Side-chain substitutions in a minibinder against a Kurthia DUF309 protein

The target is a DUF309 domain-containing protein from Kurthia.

Target sequence: MHPMNHPAFVQFLTYFNGNQDFFECHEVLEDYWKEIAERERKHPLVGYIQLATGLYHWRRGNSRGAKTLLVRSHALLHAARTTPFAEKIDYDDLLHQIEQTRLAITEGARFETFSIGITDHLLKEMVQNEIEQLPVIDPDYLLNKHCLRDRTEVIEARELALATKQR

Starting minibinder sequence: MRPPEEVLAIARSFPSLEDYVRFLAFAATEEDYSDFVRLAVSNPELRRELEELADEGMLPADNLLAAVDLEEEAQARRASGGGGSSQ

Predicted starting complex, target first:
């Protein structure tokens, strides 16, 4: 199976292009990376994971984390341009959009996203069909999806540490 | 920017450093993220712990180490350049 036809990569493109659920982008690709890449930290999949995570940080207002991740994403994906992970999308446009996004963050622009152009006809149809099946999701949920539970625990821990210090 | 001892206490209040690194990756504010990055520049033990997590395949730890390296370089430039290029 071509690696870009794997269900996890189809799901990544679906979330990235369809509803900008960058947390799910990270989750599905991290699982895929663990399955096939022997946890190699310079594997092409890491470049896609860093792209999604970078946009997640930017949307939440962490411009510093976003810039770091986009720089790393661009480097890994540029190095991967001759691998099968570059073959079914408009890869030159992808690399360009990552750089334009990094520059936009540096200039203090408001959050915006882009779509990954899919050049393979079958992959494009698979992703489009999956996008049409995506549920409507509250934008506030997408921004804070998993942190509702984790944020409470951290707030409590941070408040305890501060109170202990103020004695 | 919070004092280093306060940032460290918050990080150590989590069940493990791995849990805090996941918090930084997906839930933290820019302030939390930046404070920890700055702490790690001057904390060799913390950097070693992050390196161990990254070596075990924790991508958020590897990405965080890259941010720490960039902050260290930025601090070195500020110290040597004094903010001015008139030099």
């Amino acid at each position: 199976m071509h690696p870009m036809n794997h269900p996890a990569f189809v799901q990544f493109l679906t979330y990235f292009n369809g509803n900008q659920d960058f947390f799910e982008c990270h989750e599905v690709l991290e699982d895929y990376w663990k399955e096939i890449a022997e946890r190699e930290r310079k594997h092409p999949l890491v470049g896609y994971i860093q792209l999604a995570t970078g946009l997640y940080h930017w949307r939440r207002g962490n411009s510093r984390g976003a810039k770091t991740l986009l720089v790393r994403s661009h480097a890994l994906l540029h190095a991967a341009r001759t691998t099968p992970f570059a073959e079914k999308i408009d890869y030159d446009d992808l690399l360009h959009q990552i750089e334009q996004t990094r520059l936009a963050i540096t200039e203090g622009a408001r959050f915006e996203t882009f779509s990954i152009g899919i050049t393979d006809h079958l992959l494009k149809e698979m992703v489009q069909n999956e996008i049409e099946q995506l549920p409507v999701i509250d934008p506030d949920y997408l921004l804070n999806k998993h942190c509702l539970r984790d944020r409470t625990e951290v707030i409590e821990a941070r408040e305890l540490a501060l109170a202990t210090k103020q004695r | 920017m919070r004092p280093p001892e306060e940032v460290l206490a918050i990080a150590r209040s989590f069940p493990s450093l791995e849990d805090y690194v996941r918090f930084l990756a997906f839930a933290a504010t820019e302030e939390d993220y930046s404070d920890f990055v700055r702490l790690a520049v001057s904390n060799p033990e913390l950097r070693r712990e992050l390196e161990e997590l990254a070596d075990e395949g924790m991508l958020p730890a590897d990405n965080l180490l890259a941010a720490v390296d960039l902050e260290e370089e930025a601090q070195a430039r500020r110290a040597s350049g004094g903010g001015g290029s008139s030099q």

All structures and effects on binding described here are inferred by computation, not observed experimentally.

1. Phe23Pro+Ala27Val alters helix 2 of the starting binder, the initial parent sequence. Phe23 rests on target Val154, and the Ala27 backbone hydrogen-bonds to target Arg60. Predicted affinity decreases sharply, and no reliable pose emerges. Proline may disrupt the helix, although valine could also contribute.

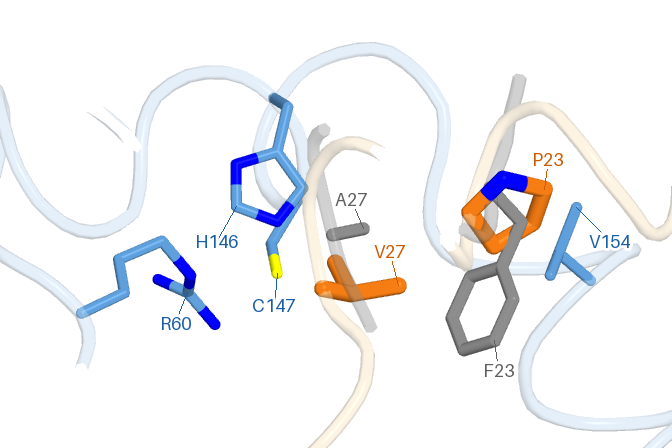
Ala27Val and Phe23Pro near target Arg60, His146, Cys147 and Val154, with old side chains gray, new ones orange and target residues blue. Each close-up shows one of several predicted models, with close polar atoms joined by dashes; the description keeps to bonds found in a majority of the models.

2. Tyr33Asn+Ala54Trp replaces a helix 3 tyrosine lying against target His57, Asn62, Arg64 and Gly65, and a helix 4 alanine whose backbone bonds to target Arg41. The pair is predicted to be severely damaging, leaving the complex unresolved. Lost aromatic packing or added bulk could be responsible.

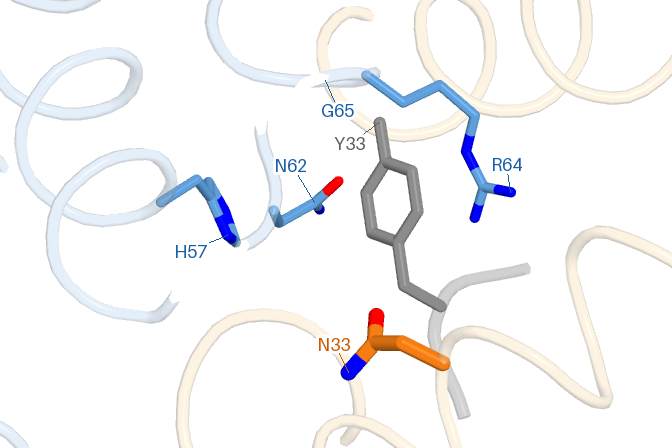
Tyr33Asn with target His57, Asn62, Arg64 and Gly65.

3. In Phe14Tyr+Glu30Asp, the original loop phenylalanine touches target Val154, while the helix 3 glutamate meets target Asn62 and bonds to the Ser63 backbone. The modelled interaction gets weaker, with no dependable pose. Aspartate may be too short to reach that backbone.

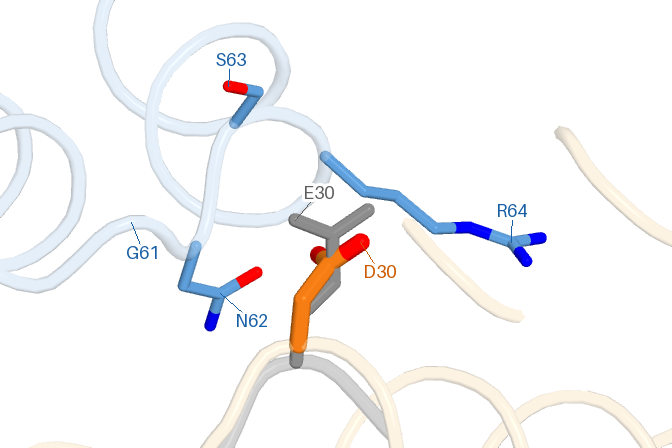
Glu30Asp beside target Gly61, Asn62, Ser63 and Arg64.

4. Gly83Glu changes a tail residue with no persistent target contact. It is predicted to be tolerated, without benefit, so the parent sequence stays. Glutamate also finds no partner, though binder Glu6 loses contact with target Leu162.

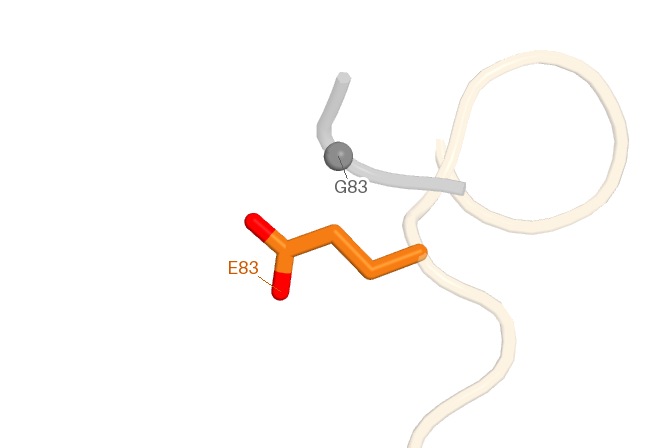
Gly83Glu, with the old binder laid onto the new pose and no target residue close enough to draw.

5. Glu6Asp+Ala28Ile affects a helix 1 glutamate resting on target Leu162 and Lys165, and a loop alanine grazing target Arg60. This candidate is predicted to weaken binding. Its placement is uncertain, so contacts cannot explain the decline.

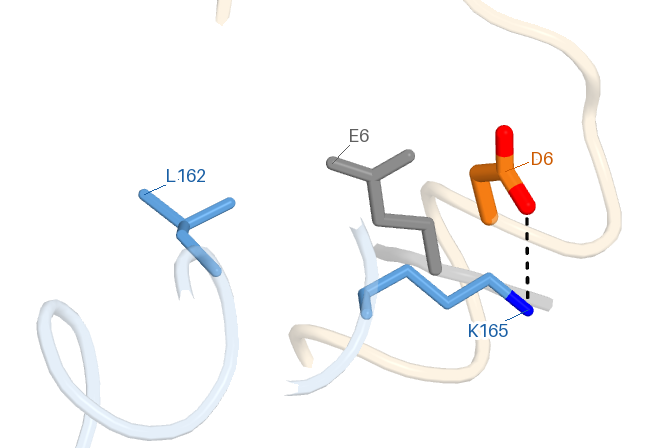
Glu6Asp near target Leu162 and Lys165.

6. Phe26Trp enlarges a helix 2 ring that sits against target Phe23, His26, Tyr56 and His146, with a backbone hydrogen bond to Tyr56. Predicted affinity increases, and the candidate becomes the parent sequence. Tryptophan exchanges His146 for Thr53 and keeps the other contacts. The broader indole probably fills this largely aromatic site more completely.

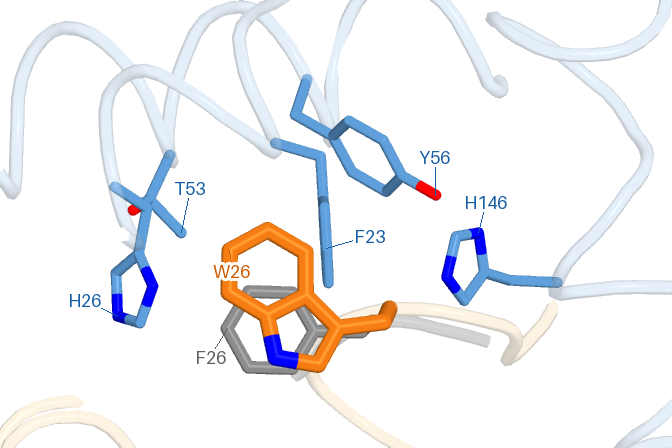
Phe26Trp among target Phe23, His26, Thr53, Tyr56 and His146.

7. Ala28Leu+Ala67Gln replaces two alanines at the margin of contact, one in a loop near target Arg60, the other in helix 5 near target Thr68. The modelled interaction gets much weaker, and no credible pose is found. Either position may lack room for a larger residue.

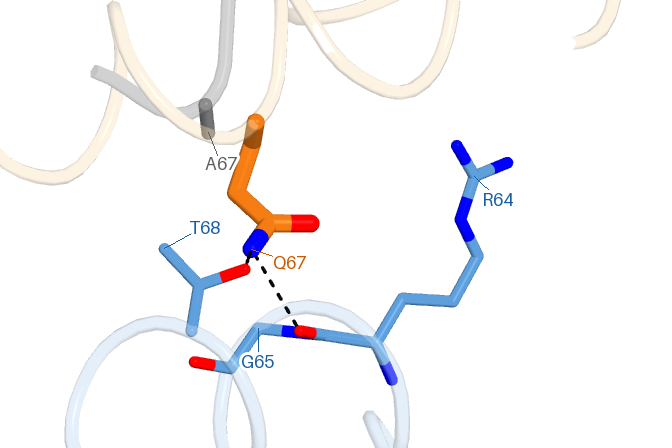
Ala67Gln near target Arg64, Gly65 and Thr68.

8. Ala27Glu+Asp32Glu involves the alanine whose backbone bonds to target Arg60 and a helix 3 aspartate that now only brushes target Arg151. The combination is predicted to be highly advantageous and is carried forward. Binder Glu27 keeps the backbone bond and reaches target Cys147, while binder Glu32 forms a salt bridge with Arg151, plausibly through its extra length. Binder Glu30 and Ser34 also gain contacts with target Arg64. The shares of the two substitutions cannot be separated.

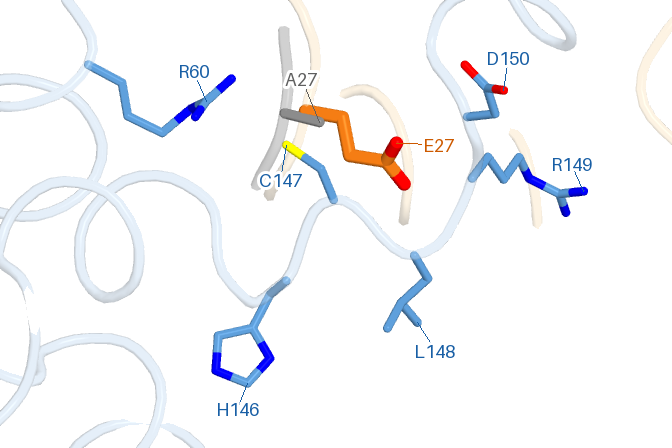
Ala27Glu beside target Arg60, His146 and Cys147.

9. Before Glu30Gln+Pro60His, the binder's glutamate touches target Asn62 and bonds to the Ser63 and Arg64 backbone, while its helix 5 proline skims target His26 and Glu30. The pair is predicted to strengthen binding and enters the parent sequence. Gln30 preserves those contacts and adds packing on Arg64. His60 rests against target His26 and hydrogen-bonds to it. Either could help, since an amide suits backbone bonding and imidazole offers polar atoms that proline's side chain lacks.

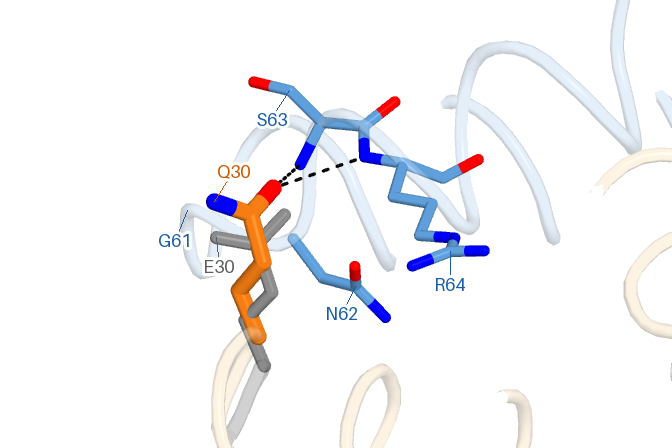
Glu30Gln with target Gly61, Asn62, Ser63 and Arg64.

10. Phe23Tyr+Ala67Val modifies binder residues in faint contact with target Arg151 and Thr68, respectively. Predicted affinity decreases. Tyrosine adds nothing, and although valine settles against target Arg64 and Thr68, binder Gln30 loses Arg64 and Trp26 loses target Thr53. The extra bulk may nudge the binder out of position.

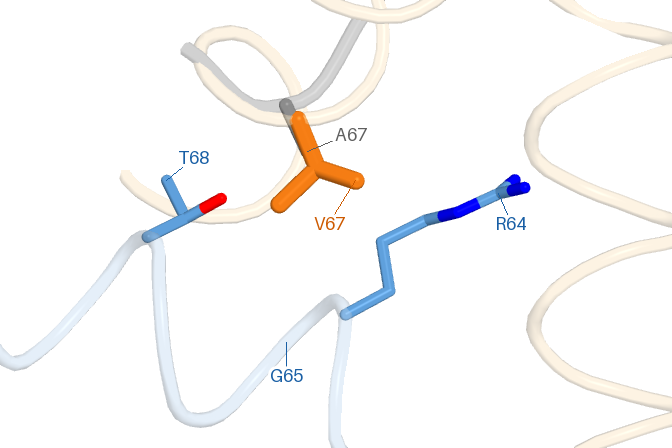
Ala67Val near target Arg64, Gly65 and Thr68.

11. Tyr33Ser+Asp62Glu removes the ring lying across target His57, Asn62, Arg64 and Gly65, and lengthens a helix 5 aspartate salt-bridged to target Arg41 and Arg72. This is predicted to weaken binding greatly, and the pose becomes unreliable. As in candidate 2, losing the ring is a plausible cause, though the altered acid may matter too.

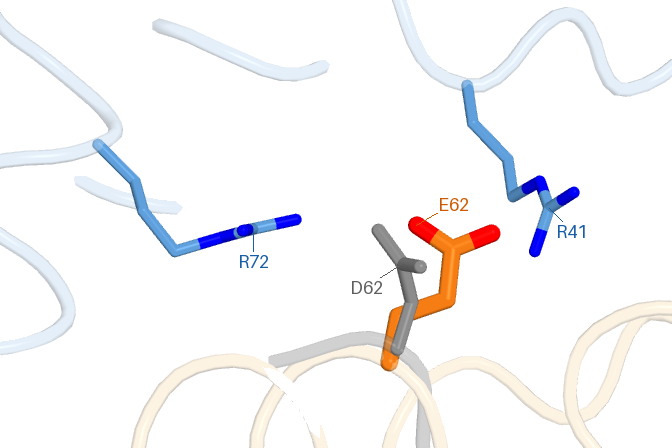
Asp62Glu with target Arg41 and Arg72, the variant laid onto the earlier design's pose.

12. Ala9Glu+Ala54Pro changes a helix 1 alanine without a stable partner and the alanine whose backbone bonds to target Arg41. A large decrease in predicted affinity follows. Glu9 reaches target Ala161, but Pro54 makes no lasting contact, binder Asp55 loses its Arg41 salt bridge, and Leu59 leaves target Ile49. Proline probably distorts this part of helix 4.

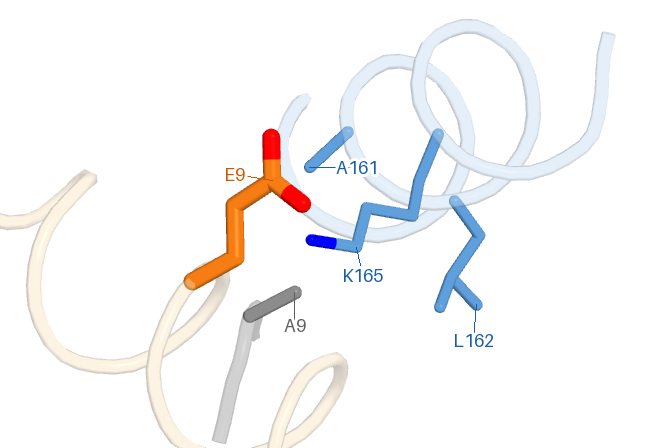
Ala9Glu near target Ala161, Leu162 and Lys165.

13. Ala9Gln+Asp55Glu varies the same unpartnered alanine and a helix 4 aspartate salt-bridged to target Arg41. Predicted affinity is essentially unchanged, and the parent sequence is retained. Gln9 stays free, Glu55 only grazes Arg41, and the Ala54 backbone bond disappears. These two links to Arg41 therefore seem dispensable.

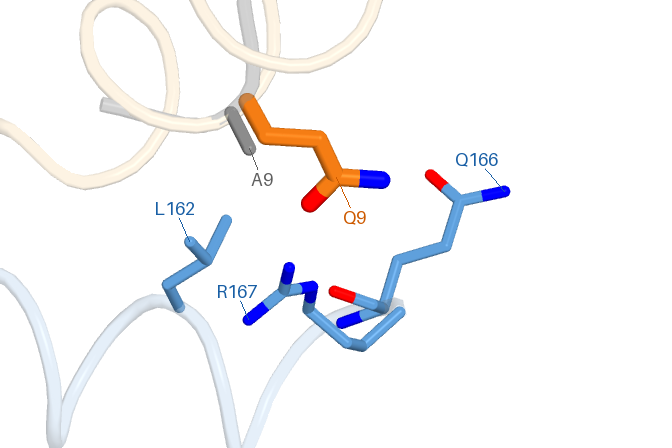
Ala9Gln with target Leu162, Gln166 and Arg167.

14. Glu32Leu+Ala54Arg replaces the binder's salt-bridge partner for target Arg151 and its alanine beside target Arg41. The modelled interaction gets far weaker. Leu32 has no consistent contact, Arg54 presses a positive charge against Arg41, and binder Gln30 and Val37 lose packing on target Arg64. Lost attraction and new repulsion probably combine.

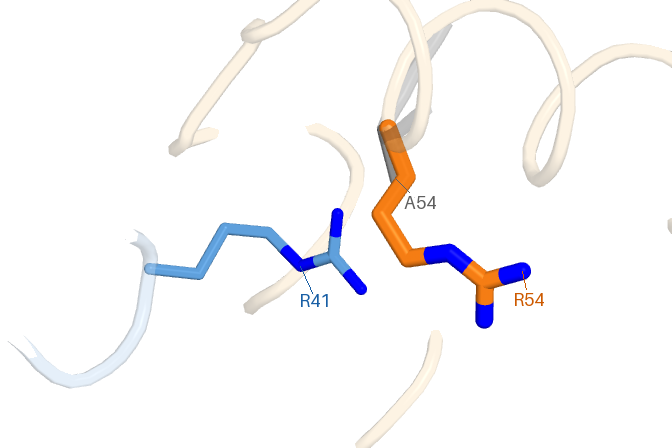
Ala54Arg beside target Arg41.

15. Trp26Tyr+Asn63Glu exchanges the indole against target Phe23, His26, Thr53 and Tyr56, and a helix 5 asparagine that touches target Leu69 and hydrogen-bonds to Gln50 and Arg72. The candidate is predicted to be strongly damaging. Tyrosine gains target His146 and a bond to target Glu27 but loses His26 and Thr53. Binder Glu63 lies against Gln50, Thr53 and Leu69 without either hydrogen bond, and several contacts with target Arg64 vanish. A smaller ring and a poorly paired charge could both be costly.

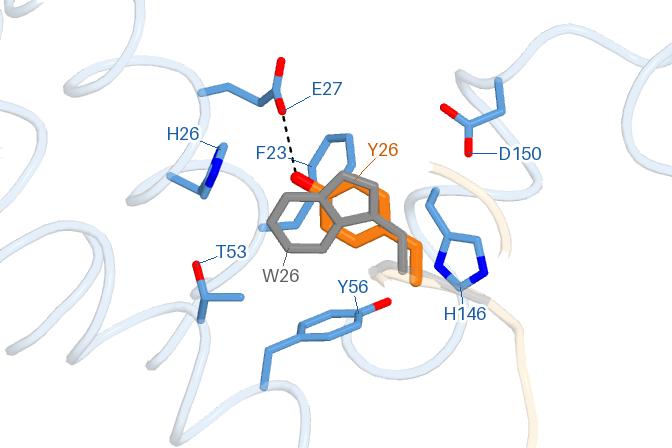
Trp26Tyr among target Phe23, His26, Glu27, Thr53, Tyr56 and His146.

16. Phe14Leu+Glu32Met alters the loop phenylalanine, now without steady contact, and the glutamate paired with target Arg151. Predicted affinity decreases. Leu14 touches target Arg151 and Ile155, and binder Arg2 and Ile10 gain target Glu159, but Met32 merely skims Ile155. The new contacts apparently cannot make up for the lost salt bridge.

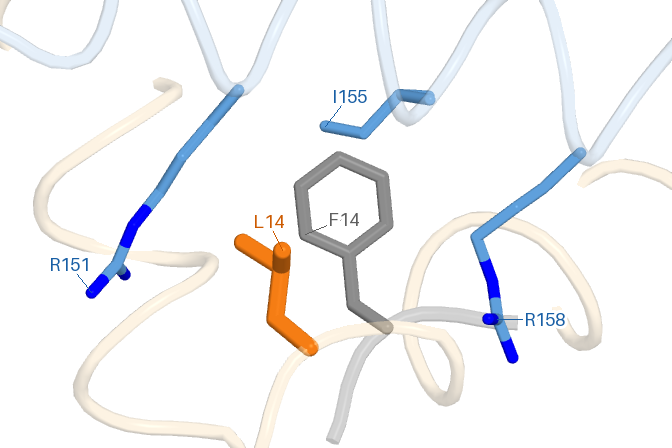
Phe14Leu near target Arg151, Ile155 and Arg158.

The best design is candidate 9, carrying Phe26Trp+Ala27Glu+Glu30Gln+Asp32Glu+Pro60His. Its interface is confidently modelled, and its predicted affinity is far above that of the starting binder.

Final sequence: MRPPEEVLAIARSFPSLEDYVRFLAWEATQEEYSDFVRLAVSNPELRRELEELADEGMLHADNLLAAVDLEEEAQARRASGGGGSSQ

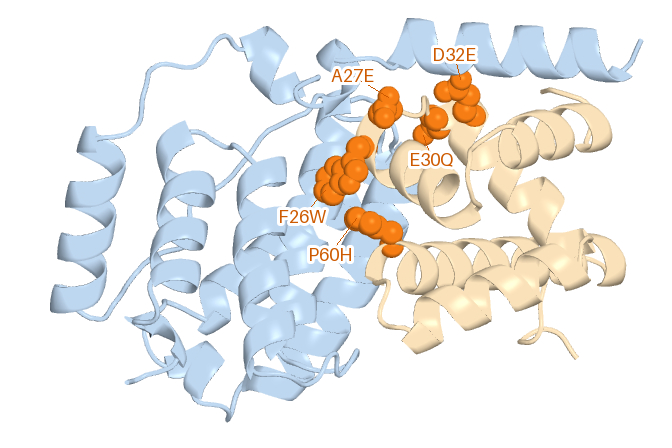
The whole final complex, with the target pale blue, the binder pale orange and side chains that differ from the start as orange spheres.

Against this target, the predictions favor a large aromatic at binder position 26, preferably tryptophan, facing target Phe23, His26, Thr53 and Tyr56. This is the only gain isolated by a single substitution. Evidence from pairs supports tyrosine at 33 and glutamine at 30 along target residues 62 to 65, glutamate at 27 near Cys147, glutamate at 32 opposite Arg151, and histidine at 60 against His26. The preferred model also retains the binder's hydrophobic Leu59 against target Trp33, Val46 and Ile49, its acidic Asp62 between Arg41 and Arg72, and its neutral Asn63 bonded to Gln50 and Arg72.

The predictions disfavor candidates with proline at binder positions 23 or 54, a bulky or positive residue at 54, larger side chains at 28 or 67, small ones at 33, or hydrophobic ones at 32, although each was tested only alongside another substitution.